# Designing a nanobody against a VOC family protein

The target is a VOC family protein from a Saprospiraceae bacterium, and the sequence used may be one domain of it. The binder is a 125-residue nanobody.

Target sequence: MHTSSYEIRVNHLEEAEKFYRFILQIKGKRQKGKRYLFKLSELEIYLSERKEGIIGNIFPEIIIAVSHLEYYYARYRALDPRLVIRGMYEIPGQFTTLDPFGNRLVWVQK

Starting binder: EVQLVESGGGLVQPGGSLRLSCAASGFTSSSYLGAWFRQAPGKEREGVSGIALRLGFTYYADSVKGRFTISSDNAKNTVYLQMNSLRPEDTAVYYCARSDTPSLMSLDPSLYDYWGKGTLVTVSS

A model of the two together, with the target as the first chain:
């Protein structure tokens, strides 16, 4: 079993770090090239600036596997419940969120 | 009926200030994004500033950064644009806009569902 690594490309890097700091409950570490790293025991999440415009307002979908799905679900609902576009009741073991930086995240139970 | 009403436009000298207001009514729930756009004669409509209303994050066109400030009073369902250090090139009709569903924090007009009728700002000697 290896540590999963994910990249989330965002159009407002500093705001995105504040947003994901709240969701992940850890401060992002600044990296070279205008990036942030969130390093958790089971996964790594990189934030980087989107270098190209959004094509047709299509949100890329990122599937993130986590051990404590309900923990992240609660963080999103505490921040703004409207960010949860598909709840845990619809498909067991997952929920779907939109971030304000152009990403659709599917959070799935490991 | 959803309505957005801008106010605060007018004639001001270069270097002056104006504060625009956008009052919203008829919404069944809070908007997600609020934004200001502008259109000068003979030019395309351009984004000025936006705010994610619940999250409080703001964003600006490069041409107005440091001079303009967007803010909101969610209790009054009103978004403001404080415009300082005004220049003749800021002359335009200013439109407020709202998105009522989660979307990208961007000044792309296609992301906004509701629009006001506009208020004229003229910066001239």

The site on the target combines helix residues (Glu15, Lys18, Phe19, Leu79, Pro81, Arg82, Leu83), loop residues (Asn11, His12, Asp80, Pro100, Phe101) and strand residues (Leu98, Gly102). Numbering runs sequentially along each chain and follows no antibody scheme. Every structure and every change in binding here comes from computation, not measurement. Each mutant is made from the best design so far and compared with it.

1. Problem: Ser31, in the binder's CDR1 loop, only grazes the target's Arg82. True or false: S31P is predicted to weaken binding. Solution: False, predicted binding is stronger, and S31P is carried forward. The backbone of Pro31 hydrogen-bonds to Arg82, and the binder's Tyr32 now packs against that arginine too. Proline restricts the backbone, so it may hold the loop in a shape that suits Arg82.

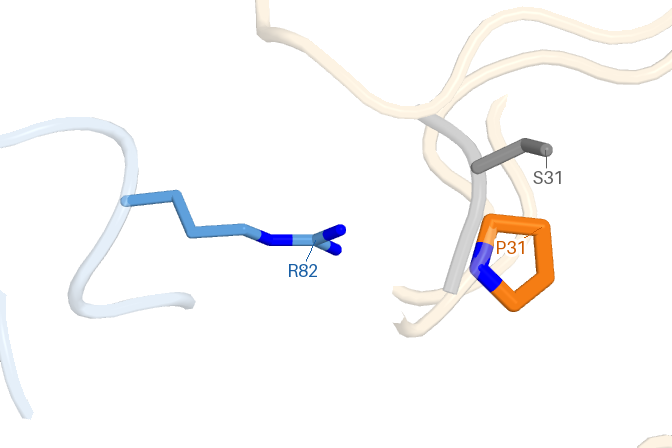
S31P beside the target's Arg82, with the old side chain gray, the new one orange and target residues blue. Only one of the repeated predictions is pictured each time, with dashes for its possible hydrogen bonds; some don't hold up in repeat predictions, and the text doesn't count them.

2. Problem: The binder's Met105, in CDR3, packs against the target's His12, Pro100 and Phe101, while its backbone hydrogen-bonds to Asn11, His12 and Pro100. Is a colleague right to expect poorer binding from M105F? Solution: Yes, predicted binding is far poorer, and the mutation is dropped. No reliable binding arrangement emerges. A rigid ring probably cannot fit where the flexible methionine lies.

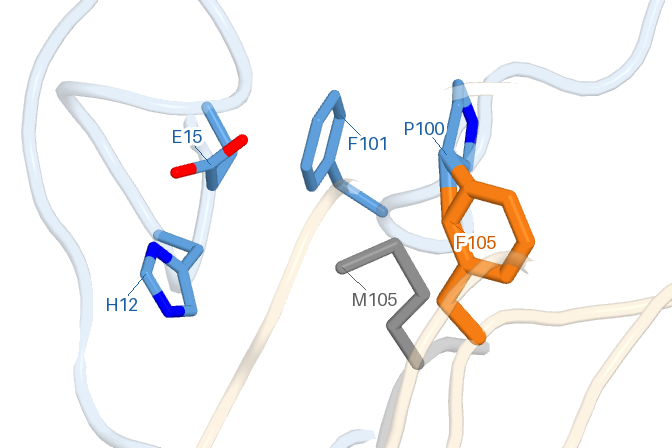
M105F with the target's His12, Glu15, Pro100 and Phe101.

3. Problem: The binder's Ser103, in CDR3, lightly brushes the target's Pro100. Does S103E enhance predicted affinity? Solution: No, it diminishes it greatly and is discarded. The mutant's position on the target is uncertain. A longer, charged side chain may be hard to accommodate here, though the serine's slight contact does not establish a cause.

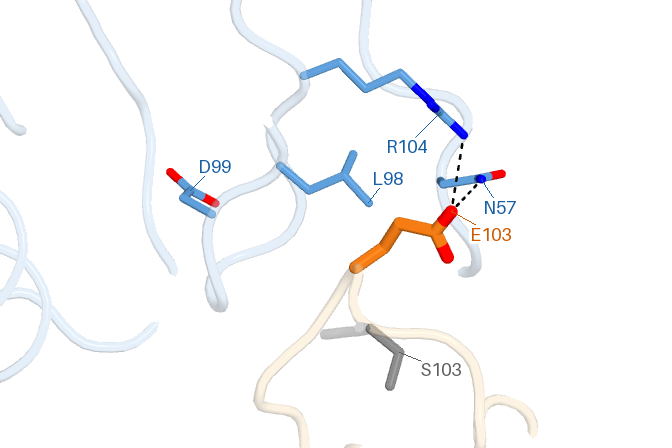
S103E with the target's Asn57, Leu98, Asp99 and Arg104.

4. Problem: The binder's Phe57, in CDR2, lies against the target's Glu15, Lys18, Phe19 and Phe101. True or false: F57L weakens modelled binding. Solution: False, modelled binding strengthens, and F57L joins S31P in the best design so far. Leu57 gives up Phe101 but keeps the other contacts. The binder's Leu55 now reaches the target's Phe19, while Met105 and the backbone of Thr58 reach its Glu15. The smaller hydrophobic side chain seems to let its neighbours settle closer to the helix.

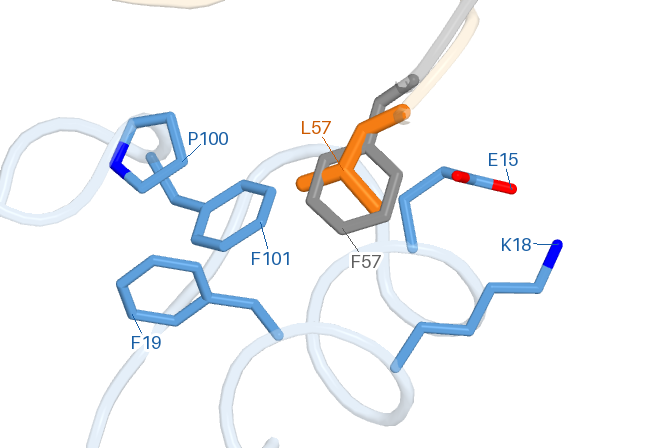
F57L with the target's Glu15, Lys18, Phe19, Pro100 and Phe101.

5. Problem: The binder's Tyr32, in CDR1, rests on the target's Arg82 and Leu83. A colleague expects Y32F to bind more poorly. Do you agree? Solution: Predicted binding is in fact comparable, so Tyr32 stays. Phe32 keeps those contacts and also touches the target's Pro100. The aromatic ring appears to do the work, with little help from the hydroxyl.

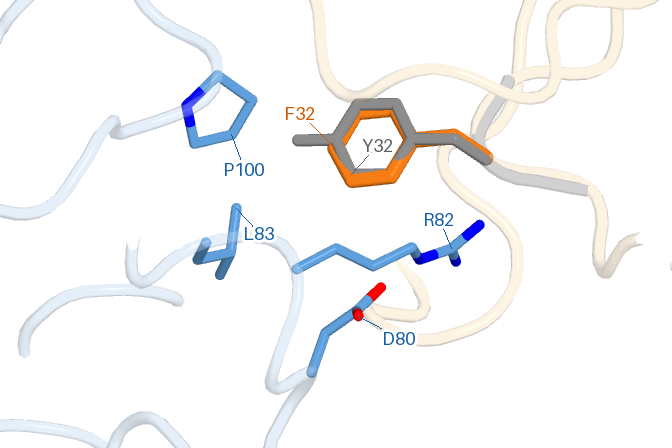
Y32F with the target's Asp80, Arg82, Leu83 and Pro100.

6. Problem: The binder's Pro31 hydrogen-bonds through its backbone to the target's Arg82. Does P31L raise computed affinity? Solution: No, computed affinity falls sharply, and proline is kept. Leu31 makes no lasting contact with the target. The binder also loses the backbone hydrogen bond from its Asp100 to Arg82, and the packing of its Leu57 on the target's Lys18. A bulkier residue without proline's constraint may shift the loop and unsettle the wider interface.

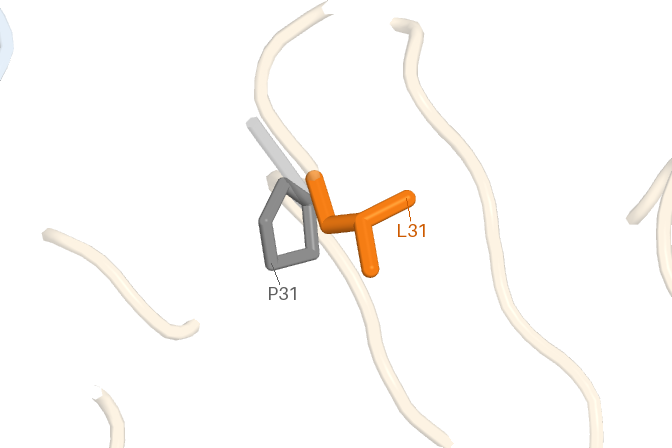
P31L, with the previous binder overlaid on the new pose and no target residue near enough to draw.

7. Problem: With Leu57 in place, the binder's Met105 touches the target's Glu15 as well as His12, Pro100 and Phe101. True or false: in this setting, M105F is predicted to weaken binding. Solution: True, predicted binding is much weaker, and methionine stays. Again the mutant cannot be placed with confidence. The change at position 57 has apparently not made room for a ring here.

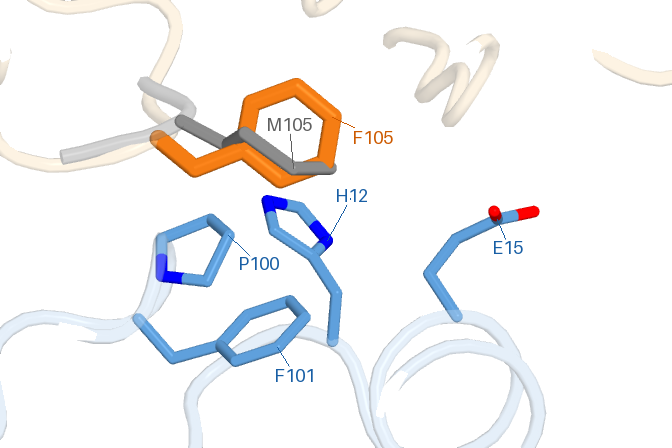
M105F in the Leu57 design, with the target's His12, Glu15, Pro100 and Phe101.

8. Problem: The backbone of the binder's Thr58, in CDR2, hydrogen-bonds to the target's Glu15. Is a colleague correct that T58G should bind more poorly? Solution: Yes, it is predicted to bind far more poorly and is set aside. Gly58 hardly meets Glu15, and the binder's Asp100 loses its bond to the target's Arg82. Even a backbone contact can depend on the side chain, and threonine may help hold this stretch in shape.

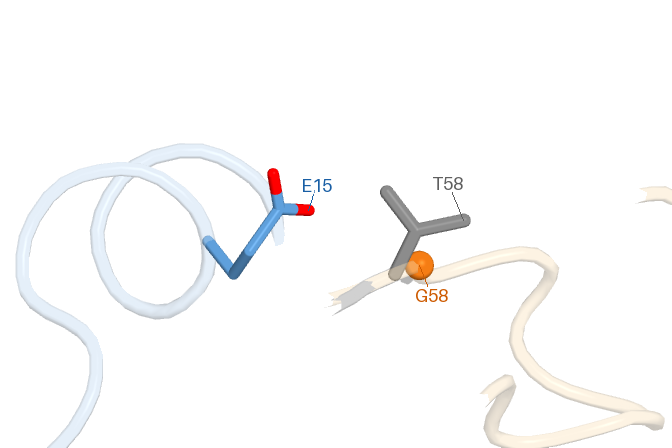
T58G beside the target's Glu15.

9. Problem: The binder's Leu55, in CDR2, sits against the target's hydrophobic Phe19, Leu79 and Pro100. Does L55F enhance predicted affinity? Solution: No, it diminishes it, so leucine remains. Phe55 keeps those contacts and extends to the target's Asp80 and Leu83. Touching more does not guarantee a better fit, and the ring may crowd a space that suits leucine.

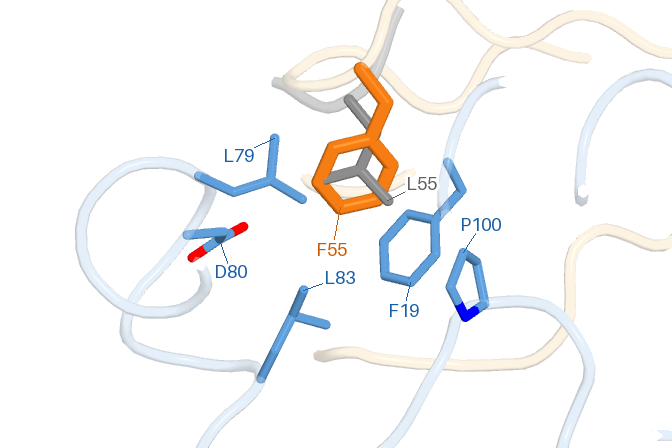
L55F with the target's Phe19, Leu79, Asp80, Leu83 and Pro100.

10. Problem: L55V puts a smaller side chain in place of the binder's leucine against the target's Phe19, Leu79 and Pro100. True or false: modelled binding weakens. Solution: True, it weakens greatly in the model, and the mutation is rejected. No dependable pose is found. Valine probably falls short of the hydrophobic patch, which suggests, together with L55F, a narrow size preference.

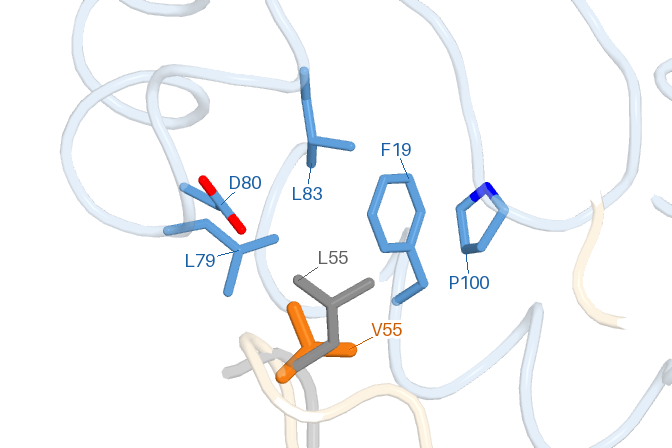
L55V overlaid on the earlier design's pose, with the target's Phe19, Leu79, Asp80, Leu83 and Pro100.

11. Problem: The binder's Leu57 packs against the target's Glu15, Lys18 and Phe19. A colleague predicts poorer binding for L57I. Is that so? Solution: Yes, predicted binding is far poorer, and Leu57 is retained. How the mutant would sit is unclear. Isoleucine matches leucine in size but branches at the beta carbon, next to the backbone, unlike either leucine or the original phenylalanine. That shape may fit badly against the helix.

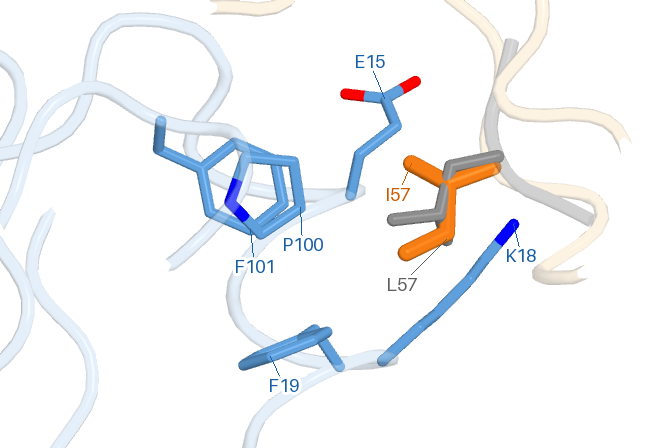
L57I with the target's Glu15, Lys18, Phe19, Pro100 and Phe101.

12. Problem: The binder's Gly56, in CDR2, just skims the target's Glu15. Does G56K improve computed affinity? Solution: No, computed affinity is comparable, and glycine stays. Lys56 also makes only marginal contact with Glu15 and forms no salt bridge. Its side chain probably points into solvent, where the charge adds little.

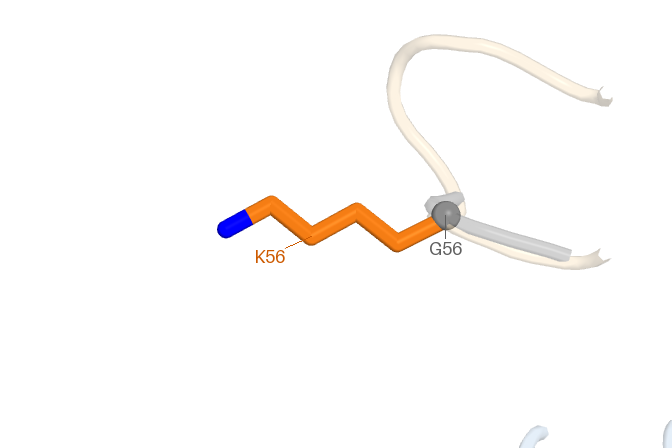
G56K, with no target residue near enough to draw.

13. Problem: The binder's Arg54, in CDR2, packs against the target's Asp80 and lies near the like charge of its Arg82. True or false: R54S is predicted to weaken binding. Solution: False, predicted binding barely shifts, and the mutation is not adopted. Ser54 still packs against Asp80 and hydrogen-bonds to it. That bond and relief from charge repulsion may offset whatever the longer arginine supplies.

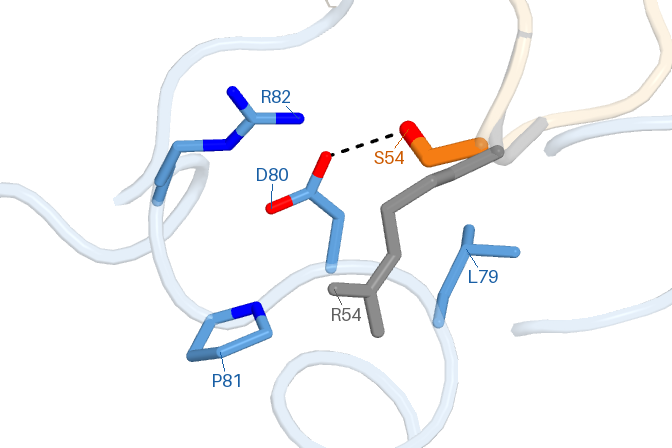
R54S with the target's Leu79, Asp80, Pro81 and Arg82.

14. Problem: T58I replaces the binder threonine whose backbone bonds to the target's Glu15. Would you agree with a colleague who expects poorer binding? Solution: Your colleague matches the prediction, which is far poorer binding, so Thr58 stays. Ile58 keeps the bond to Glu15, but the binder's Pro31 and Asp100 lose theirs to the target's Arg82. The local contact does not explain this result. Since glycine also fares badly, threonine's size or hydroxyl may help position the binder as a whole.

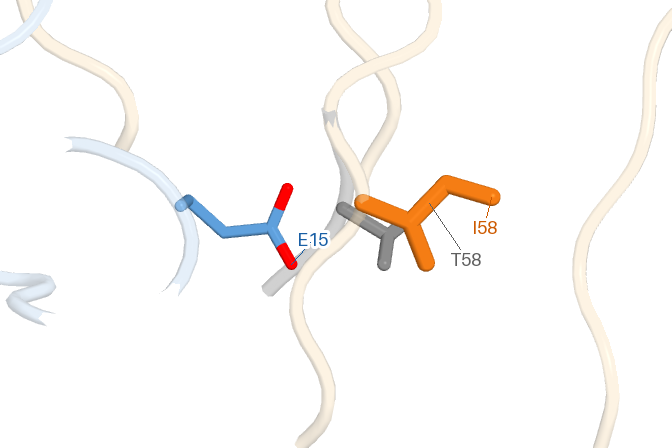
T58I beside the target's Glu15.

15. Problem: Y32Q swaps the binder's ring against the target's Arg82 and Leu83 for a polar amide. Is predicted affinity enhanced? Solution: No, it is greatly diminished, and tyrosine is kept. The modelled complex has no trustworthy arrangement. Because phenylalanine is tolerated, the likely loss is the broad aromatic face, which can lie against both arginine and leucine.

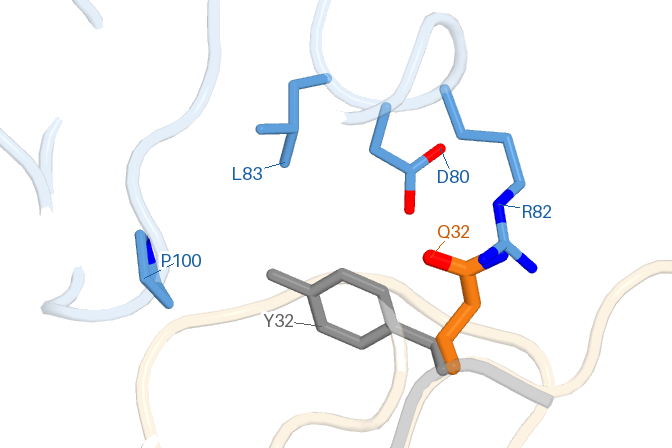
Y32Q overlaid on the earlier design's pose, with the target's Asp80, Arg82, Leu83 and Pro100.

16. Problem: L57T places a small polar residue where the binder's leucine meets the target's Glu15, Lys18 and Phe19. True or false: computed binding weakens. Solution: True, computed binding is much weaker, and the mutation is dropped. The mutant finds no convincing seat on the target. Threonine shares isoleucine's beta branch and offers less hydrophobic surface, so both shape and chemistry may count against it.

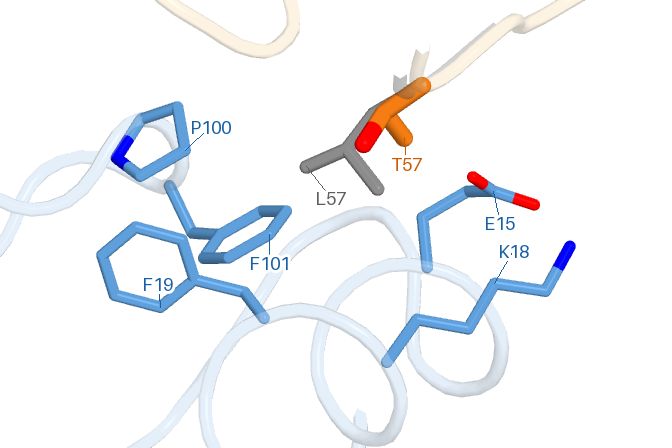
L57T overlaid on the earlier design's pose, with the target's Glu15, Lys18, Phe19, Pro100 and Phe101.

17. Problem: The binder's Leu104, in CDR3, leans on the target's Phe101. Is a colleague justified in expecting poorer binding from L104F? Solution: Yes, predicted binding is poorer, and leucine stays. Phe104 touches the target's Ile55 and Gly102 as well as Phe101. These added contacts do not account for the decline, though fitting the larger ring may strain the loop.

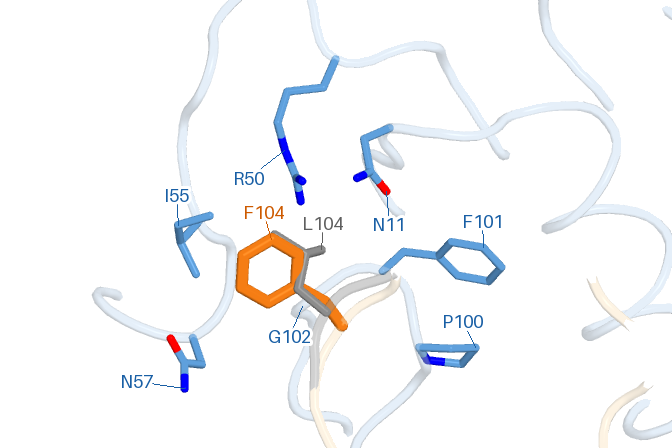
L104F with nearby target residues, including Ile55, Phe101 and Gly102.

18. Problem: The binder's Met105 packs against the target's His12, Glu15, Pro100 and Phe101 and makes backbone hydrogen bonds to Asn11, His12 and Pro100. Does M105L enhance modelled affinity? Solution: No, modelled affinity drops steeply, and methionine is retained. Leu105 preserves the hydrogen bonds but packs only against His12. With the phenylalanine results, this suggests that the space needs a long, unbranched, flexible side chain.

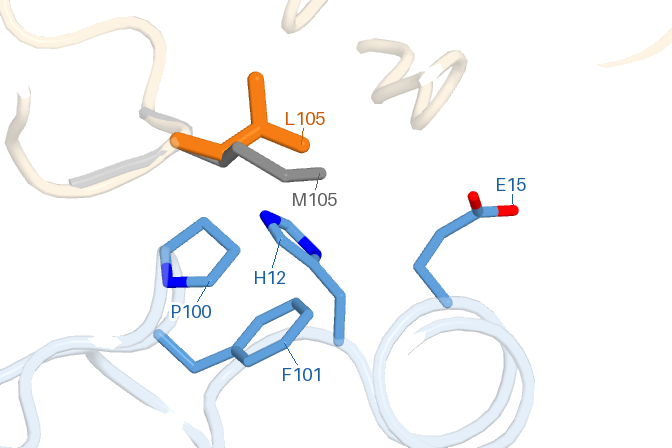
M105L with the target's His12, Glu15, Pro100 and Phe101.

19. Problem: The binder's Pro102, in CDR3, rests against the target's Arg82. True or false: P102H is predicted to weaken binding. Solution: True, predicted binding is weaker, and proline stays. His102 has no persistent target contact. The binder's Pro31 and Asp100 lose their bonds to Arg82, and its Tyr32 comes away from the target's Leu83. Proline may both support the arginine and stiffen the loop beside it.

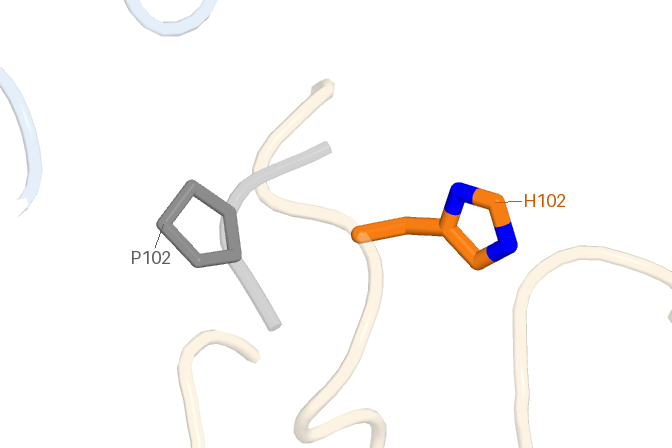
P102H, with the previous binder overlaid on the new pose and no target residue near enough to draw.

The best design overall carries S31P and F57L. It is predicted to bind far better than the starting binder, and its interface is modelled with confidence.

Final binder: EVQLVESGGGLVQPGGSLRLSCAASGFTSSPYLGAWFRQAPGKEREGVSGIALRLGLTYYADSVKGRFTISSDNAKNTVYLQMNSLRPEDTAVYYCARSDTPSLMSLDPSLYDYWGKGTLVTVSS

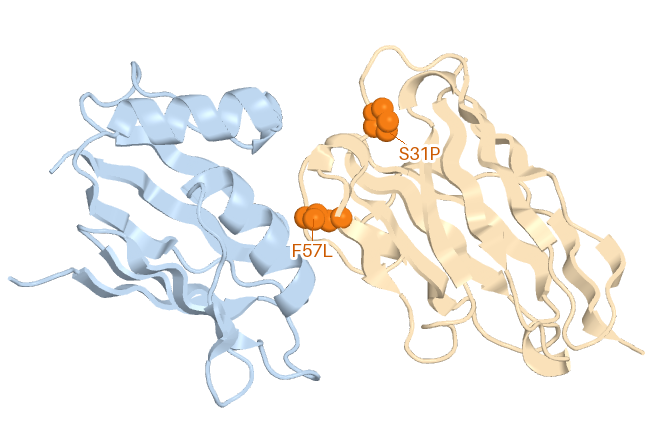
The whole final complex, with the target pale blue, the binder pale orange and the side chains that differ from the start as orange spheres.

What does this target want from a binder? Around its Arg82 and Leu83, the predictions favor proline at binder positions 31 and 102 and an aromatic ring at 32, with backbone hydrogen bonds to the arginine from Ser30, Pro31 and Asp100. Along the target's Glu15, Lys18 and Phe19, and toward its Leu79, they favor leucine at binder positions 55 and 57 and threonine at 58. At the target's His12, Pro100 and Phe101, they favor the binder's flexible Met105, anchored by its backbone, with leucine at 104 and serine kept at 103.

Binder positions 54 and 56 tolerate the substitutions tried, without predicted gain. The predictions argue against aromatic rings at 55, 104 and 105, against the beta-branched replacements tried at 55 and 57, and against leucine at 105, glutamine at 32, glutamate at 103, or glycine or isoleucine at 58. Across this site, they favor closely matched side-chain shapes and well-held loops over added bulk.